Q: The target is a bacterial ATP synthase epsilon chain: MKLSLHILTPDKEVLKEEVDEVLVPTVNGELGILPNHVSLLTQIQPGELITINSGKRNSYAITGGYLEVNNNQVNVLGDYAIRSEDIEISKAEEAKKKAEAMMKDKESVENFAEIEAQLRRSLLELKVAQRRRRPQ
The starting binder is an antibody Fv, numbered sequentially along each chain: VH: QITLKESGPTLVKPTQTLTLTCTFSGFSLSTFRLGVSWIRQPPGKALEWLASITHRDFKLNNPSLKSRLTVTKDTSKNQVVLTMTNMDPVDTATYYCARLRFSFDGVPALDIWGQGTLVTVSS VL: DIQMTQSPSSLSTSVGDRVTITCRASQDVYNALAWYQQKPGKAPKLLIYAADKLESGVASRFSGSGSGTDFTFTISSLQPEDVATYFCQQSLVPIFTFGQGTKLEIK

Here is the predicted structure of the unmutated complex.
């Protein structure tokens, strides 16, 4: 028996797959979801979401959102999500530097919250890319 | 533009079952991150959350009322229905439906409310 | 069950004054807190979500701050139309609870 996993952002569906297990970073710690898990709704904290399917692990950087589990359906609605092997380290470093520069020039920026969110995204991407796991 | 409206009986006798319908427009429950919640307010008292339902039929019930509440939706009719069994005079309140919205950070809030309907429970 | 305690329960002050209302959660709710305004005979209106984010269309004199267990709602300069009862609400799923409310009046 498998879980039906959907990882969604406002712009797109990042993943739709059947998997054996999902490890989700929640506000109360990392949560492991297996088939026949009880119904659950909880807030996701920024971190690494891990899928396990037939012994193979895949990793995703997730900046936040919520987790909905019901009847073996797992919905992850996130602000931003990317598969770890799709993270381009040079682009993530460039985005980090740009956000840092814009934050230092506080007087010129009305949308400080958006820039802070971008910095957190880039830091997460770099962290996840450093811990990249081989596709199994 | 976005509206919700509560409908149902305004007078109910003790032990009867209350059925309230929330009819809404300007959004759909087929959209991720949206839901509908039921909230009540006894006259002069604090708000009390009753139940919520999300686009995927994920249902949340206030644990203090858990066995009395049923929430269902009909996405094609833009309706959410609350059923509350074994009504008692203490359940006299204004009943609201409101749109439940999760922020992109995953934090819910009740961003648009109906006008509310006063339900009186008496013999 | 998470209890929300608001302070003060009522407040009377002058137009133009800064108003501060506090809300304490019985346990950590992170940033899962909202503030609502309710005028007599009317439904509540969302002002602040996620502790400190201003809802679209809400006047900039309203603000929120805090995280964890202690939260603050502020009106920077009270206007006559701000006479209402204000409620906090913790929204840490799966259970939502409201504070008892703060009735705000103008002298």
């Amino acid at each position: 028996m498998k879980l039906s996993l959907h990882i969604l952002t406002p712009d797109k569906e990042v993943l739709k797959e059947e998997v054996d297990e999902v490890l989700v970073p929640t506000v109360n710690g990392e949560l492991g979801i297996l088939p026949n898990h009880v119904s659950l709704l909880t807030q996701i904290q920024p971190g690494e979401l891990i899928t396990i399917n037939s012994g193979k692990r895949n990793s995703y950087a997730i900046t936040g959102g919520y987790l909905e589990v019901n009847n073996n359906q797992v919905n992850v609605l996130g602000d931003y999500a990317i598969r770890s092997e799709d993270i381009e380290i040079s682009k993530a470093e460039e985005a980090k530097k740009k956000a840092e520069a814009m934050m230092k020039d506080k007087e010129s920026v009305e949308n400080f919250a958006e820039i802070e969110a971008q910095l957190r995204r880039s830091l997460l991407e770099l962290k996840v890319a450093q811990r990249r796991r081989r596709p199994q | 533009q976005i509206t919700l409206k509560e409908s149902g009986p305004t007078l109910v006798k003790p032990t009867q079952t209350l059925t309230l319908t929330c009819t809404f427009s300007g959004f759909s429950l087929s959209t991720f991150r949206l839901g509908v919640s039921w909230i009540r307010q006894p006259p002069g008292k604090a708000l009390e959350w009753l139940a919520s339902i999300t686009h995927r039929d994920f249902k949340l019930n206030n644990p203090s009322l858990k066995s009395r509440l049923t929430v269902t939706k009909d996405t094609s009719k833009n309706q959410v229905v609350l059923t509350m069994t074994n009504m008692d005079p203490v359940d006299t309140a204004t009943y609201y439906c409101a749109r439940l919205r999760f922020s992109f950070d995953g934090v819910p809030a009740l961003d648009i409310w109906g006008q509310g309907t006063l339900v009186t429970v008496s013999s | 069950d998470i209890q929300m305690t608001q302070s003060p329960s009522s407040l009377s002050t002058s137009v133009g004054d800064r108003v501060t209302i506090t809300c304490r959660a019985s346990q950590d709710v992170y940033n899962a807190l909202a503030w609502y305004q309710q005028k007599p005979g009317k439904a509540p209106k969302l002002l602040i979500y996620a502790a400190d984010k201003l809802e679209s269309g809400v006047a900039s004199r309203f603000s929120g701050s805090g995280s964890g267990t202690d939260f603050t709602f502020t009106i920077s300069s009270l206007q006559p139309e701000d006479v209402a009862t204000y409620f906090c609400q913790q929204s840490l799923v799966p259970i939502f609870t409201f504070g008892q409310g703060t009735k705000l009046e103008i002298k």
Where do they meet?

A: Mostly on the target's strands. The heavy chain covers hydrophobic Leu8, Leu41, Tyr66 and Leu77 and reaches acidic Glu68 and Asp79, while the light chain extends to a target loop at Val27 and Asn28. All structures and binding outcomes here are computed predictions, not measurements.

Q: What does heavy-chain R56T do?

A: The modelled interaction gets stronger. In CDR-H2, Arg56 hydrogen-bonds to the target's His6 and rests against Asn75, whereas threonine hydrogen-bonds to Glu68 and Asn75. A short polar side chain seems to suit these strands. Heavy-chain Arg33 also engages target Tyr66 and Leu77, though some contacts elsewhere lapse. This mutant becomes the parent sequence.

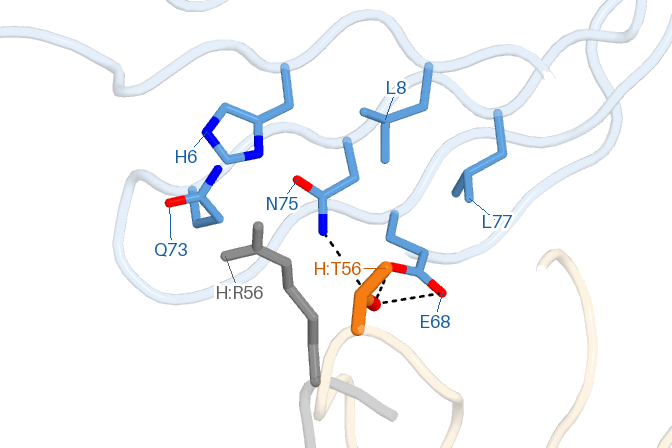
Heavy-chain R56T, with the old side chain gray, the new one orange, and target residues including His6, Glu68 and Asn75 blue. Dashes in these pictures mark polar contacts in a single prediction; the discussion ignores those that don't recur across predictions.

Q: How about heavy-chain F32N and V107H with light-chain V93W?

A: Together they make the modelled interaction much weaker. In the parent sequence, heavy-chain Phe32 covers target Leu8, Thr9, Pro10 and Leu77, heavy-chain Val107 meets Gln43, and light-chain Val93 meets Leu41. The mutant cannot be placed reliably on the target, and no single mutation can be blamed.

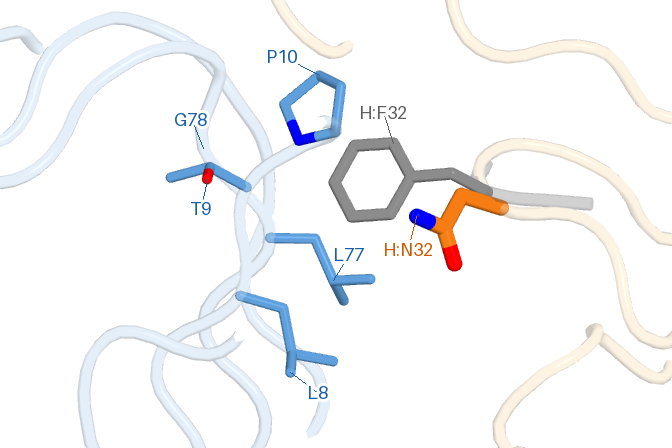
Heavy-chain F32N overlaid on the parent pose, near target Leu8, Pro10 and Leu77.

Q: And heavy-chain F104R?

A: It strengthens the modelled interaction. Phe104, in CDR-H3, lies against the target's Asp79 without complementing its charge. Arginine keeps that contact and forms salt bridges to Asp79 and Glu114, so charge pairing is the likely benefit. Heavy-chain Arg33 also trades its bond to the target's Leu77 backbone for a salt bridge to Asp79. The mutation is kept.

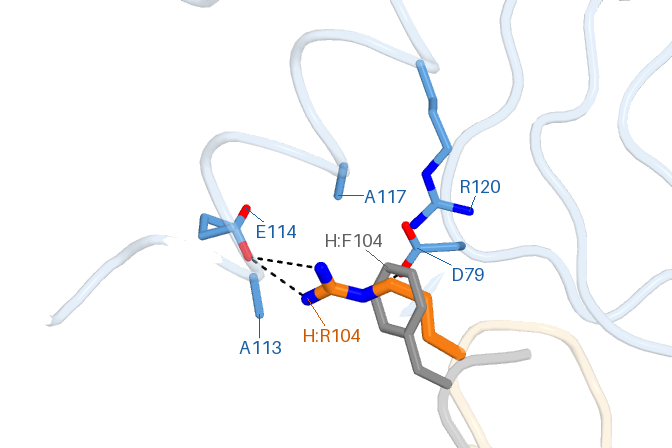
Heavy-chain F104R with target Asp79, Glu114 and Ala117.

Q: What happens with light-chain N31T, V93G and P94G?

A: The modelled interaction grows stronger. Position 31 gives up a faint contact with target Gln43. In CDR-L3, Val93 sits against target Leu41 and Thr42, while glycine only grazes Leu41, as position 94 does before and after. Heavy-chain Phe58 gains contact with target Leu40, but the contacts do not clearly explain the improvement. All three mutations enter the parent sequence.

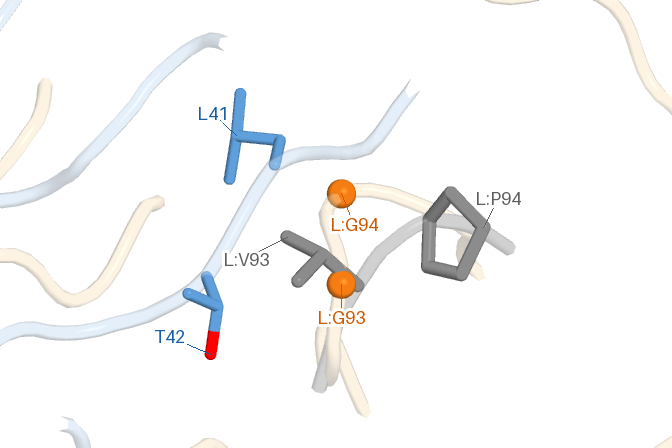
Light-chain V93G and P94G beside target Leu41 and Thr42.

Q: What about heavy-chain F58D with light-chain Y30T and G94W?

A: This mutant has a far weaker modelled interaction and no dependable placement. Heavy-chain Phe58 normally spans target Leu40, Leu41, Glu68 and Asn70, and light-chain Tyr30 leans on Val27 and hydrogen-bonds to Asn28. Losing those rings, putting an acid near Glu68, or adding bulk near Leu41 could each contribute.

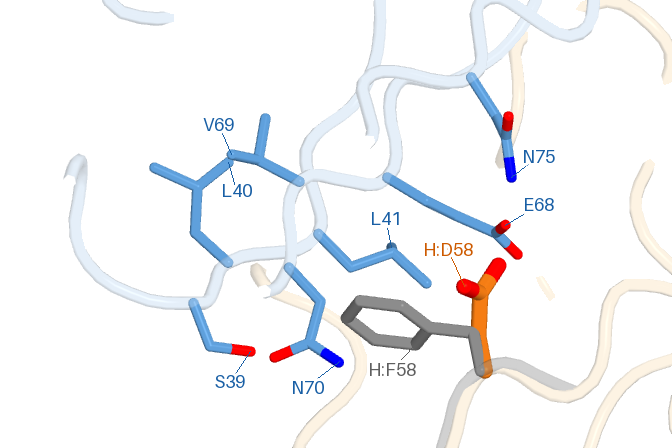
Heavy-chain F58D overlaid on the parent pose, near target Leu40, Leu41, Glu68 and Asn70.

Q: What does light-chain L33F do?

A: The modelled interaction stays about the same. Neither side chain at this CDR-L1 position keeps in contact with the target, which probably explains the tolerance. Leucine stays.

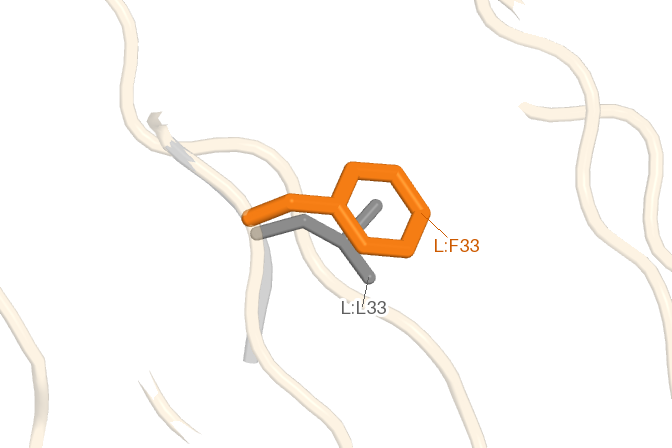
Light-chain L33F, with no target residue close enough to draw.

Q: And heavy-chain R104N and G106L with light-chain G93I?

A: They weaken the modelled interaction greatly, leaving the antibody's position uncertain. Asparagine cannot replace heavy-chain Arg104's salt bridges to target Asp79 and Glu114. Heavy-chain Gly106 skims target Gln43, Gly65 and Tyr66, where leucine might crowd the loop, and light-chain Gly93 only brushes Leu41. Their effects cannot be separated.

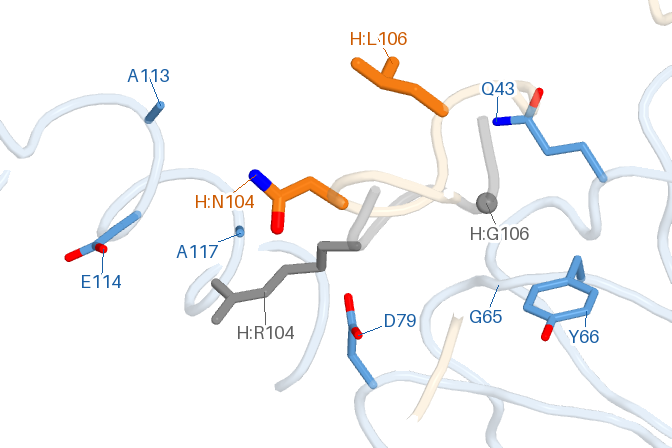
Heavy-chain R104N and G106L with target Gln43, Tyr66, Asp79 and Glu114.

Q: How does heavy-chain L60V fare?

A: There is little change in the modelled interaction. Leu60, in CDR-H2, touches target Leu41, and the shorter valine makes no lasting contact. That touch appears dispensable, although the parent sequence keeps leucine.

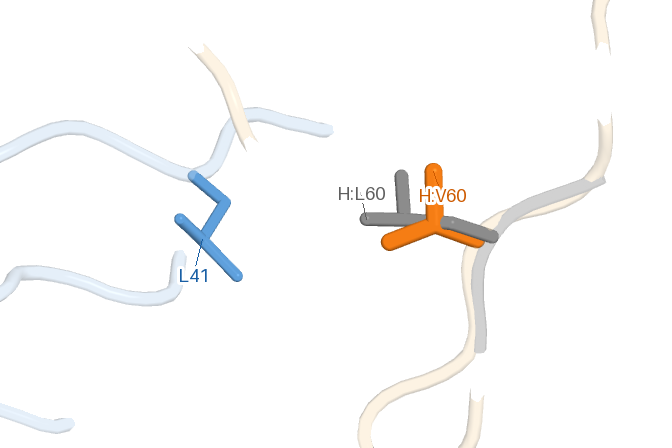
Heavy-chain L60V beside target Leu41.

Q: And heavy-chain F102V?

A: The modelled interaction gets much weaker. Phe102, in CDR-H3, lies against target Leu41 and Tyr66, but valine reaches only Tyr66. Despite some new contacts elsewhere, heavy-chain Leu60 also leaves Leu41, and heavy-chain Arg104 loses its salt bridge to target Glu114. Hydrophobicity alone seems insufficient here: the side chain probably needs the ring's reach.

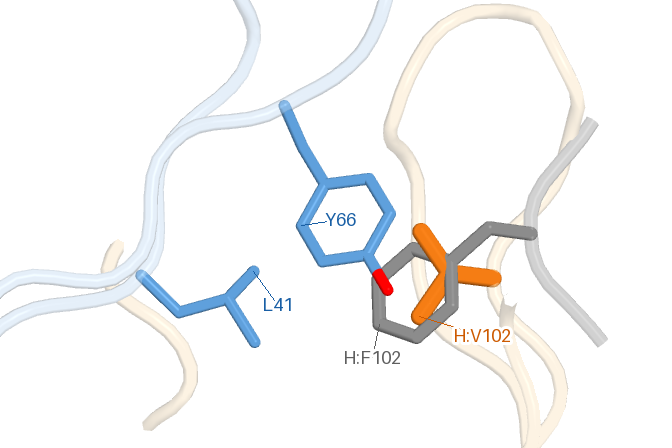
Heavy-chain F102V with target Leu41 and Tyr66.

Q: What comes of heavy-chain F32I, F58L and V107H?

A: A much weaker modelled interaction. Ile32 keeps target Leu8 and Leu77 but loses Thr9 and Pro10, and the binder's Leu58 misses target Leu40. His107 adds a hydrogen bond to target Gln43, while heavy-chain Arg33 loses its salt bridge to Asp79. The losses may outweigh the gains, or histidine may itself be unfavorable, since both mutants carrying it fare poorly.

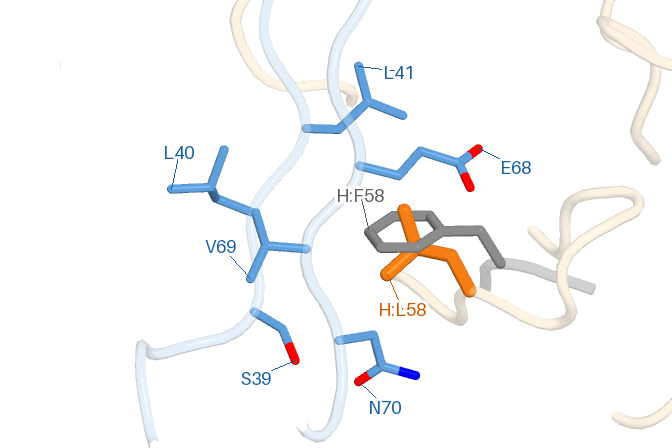
Heavy-chain F58L with target Leu40, Leu41, Glu68 and Asn70.

Q: What about heavy-chain F58T and D105G with light-chain G93T?

A: The modelled interaction weakens sharply. Heavy-chain Thr58 hydrogen-bonds to target Glu68 but leaves Leu40, Leu41 and Asn70. Heavy-chain Gly105 makes backbone bonds to target Gln43 and Asp79 but lacks aspartate's salt bridge to Arg120, and neighboring heavy-chain Arg104 loses its salt bridges too. Light-chain position 93 still only grazes target Leu41. Lost hydrophobic cover and lost charge pairing are both plausible causes.

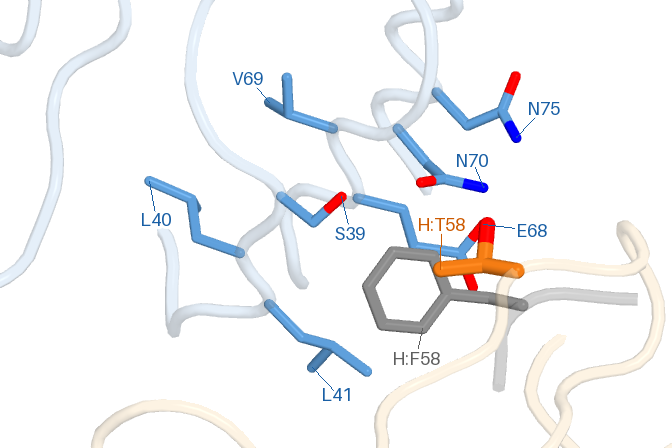
Heavy-chain F58T with target Leu41, Glu68 and Asn70.

Q: How does light-chain G93Y compare?

A: The modelled interaction is essentially unchanged. Tyrosine settles against target Thr42, where glycine merely brushes Leu41. There is apparently room for a large side chain but little to gain from it, so glycine stays.

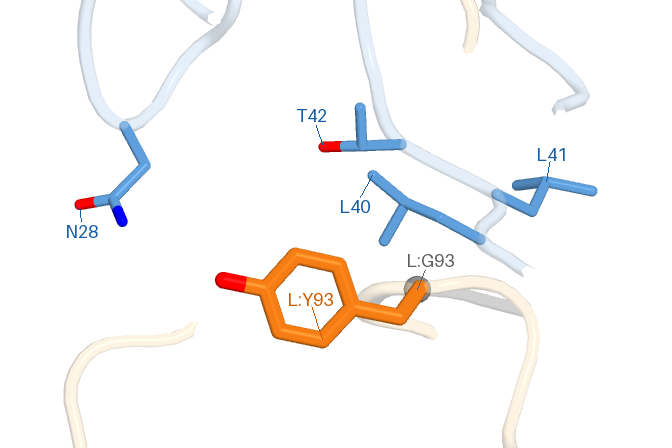
Light-chain G93Y near target Asn28, Leu41 and Thr42.

Q: And heavy-chain F58Q and F102I with light-chain G93N?

A: That combination leaves the modelled interaction far weaker. Heavy-chain Gln58 keeps target Glu68 and bonds to the Val69 backbone, and light-chain Asn93 hydrogen-bonds to target Thr42. However, heavy-chain positions 58 and 102 both let go of target Leu41, with Ile102 holding only Tyr66, and the salt bridge to target Glu114 disappears. This resembles F102V, suggesting that new hydrogen bonds do not make up for the aromatic packing.

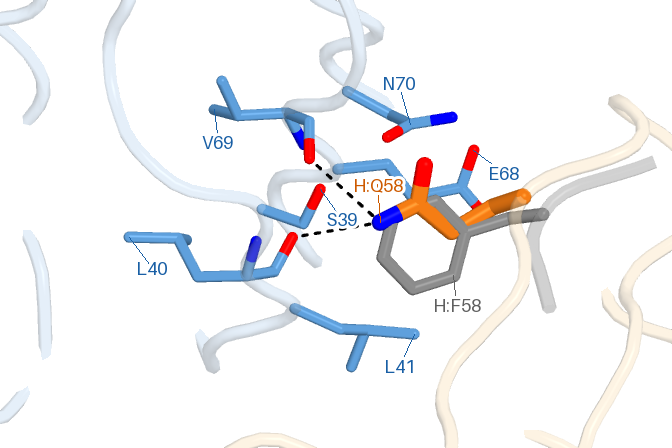
Heavy-chain F58Q with target Leu41, Glu68 and Val69.

Q: What does heavy-chain F32N do alone?

A: The modelled interaction holds roughly steady. In CDR-H1, asparagine gives up the ring's contacts with target Leu8 and Leu77, but keeps Pro10 and hydrogen-bonds to the Thr9 backbone. Heavy-chain Arg33 shifts from target Tyr66 and Asp79 to the Gly78 backbone. These bonds may compensate. The earlier mutant containing F32N may therefore owe its result to its other mutations, though its parent sequence differs. Phenylalanine stays.

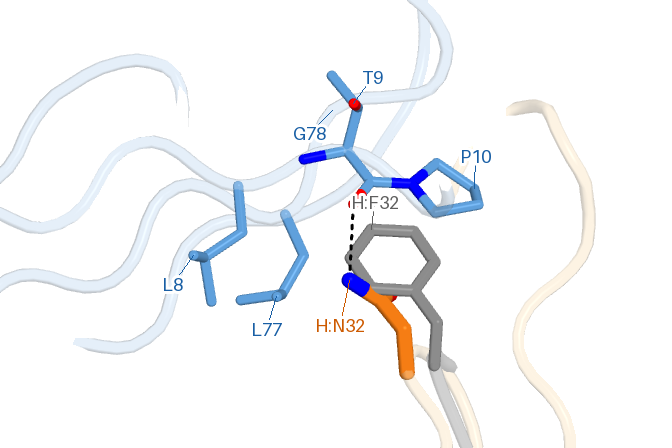
Heavy-chain F32N with target Thr9, Pro10, Leu77 and Gly78.

Q: Which sequence ranks best overall?

A: The one with heavy-chain R56T and F104R and light-chain N31T, V93G and P94G. Its modelled interaction is much stronger than the starting binder's, and its interface is predicted with confidence. Its sequence is: VH: QITLKESGPTLVKPTQTLTLTCTFSGFSLSTFRLGVSWIRQPPGKALEWLASITHTDFKLNNPSLKSRLTVTKDTSKNQVVLTMTNMDPVDTATYYCARLRFSRDGVPALDIWGQGTLVTVSS VL: DIQMTQSPSSLSTSVGDRVTITCRASQDVYTALAWYQQKPGKAPKLLIYAADKLESGVASRFSGSGSGTDFTFTISSLQPEDVATYFCQQSLGGIFTFGQGTKLEIK

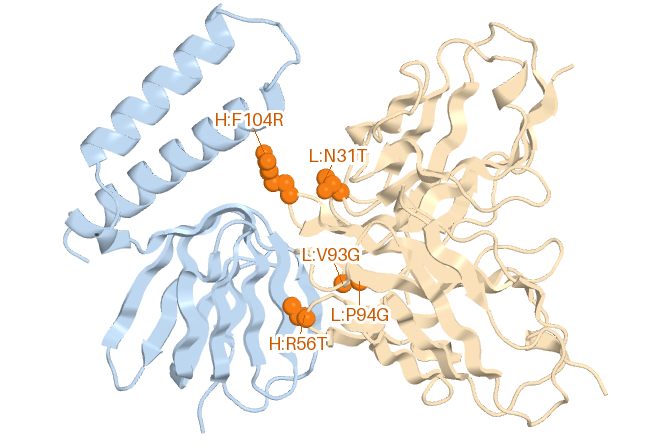
The final complex, with the target pale blue, the binder pale orange, and side chains that differ from the start as orange spheres.

Q: So what does this target want from a binder?

A: The predictions favor aromatic cover around target Leu41 and Tyr66. The clearest case is heavy-chain Phe102. Heavy-chain Phe58 and light-chain Tyr30 also look worth keeping, though they are only replaced in combinations. Around this core, the predictions favor a short hydrogen-bonding residue at heavy-chain 56, facing target Glu68, and arginine at heavy-chain 104, facing Asp79 and Glu114. Heavy-chain Asp105 may help similarly by pairing with target Arg120.

Heavy-chain 32 and 60 and light-chain 33 and 93 each tolerate a substitution. The changes to avoid, on these predictions, are shrinking the rings over target Leu41, even in exchange for hydrogen bonds, and removing the positive charge that faces the target's acidic patch.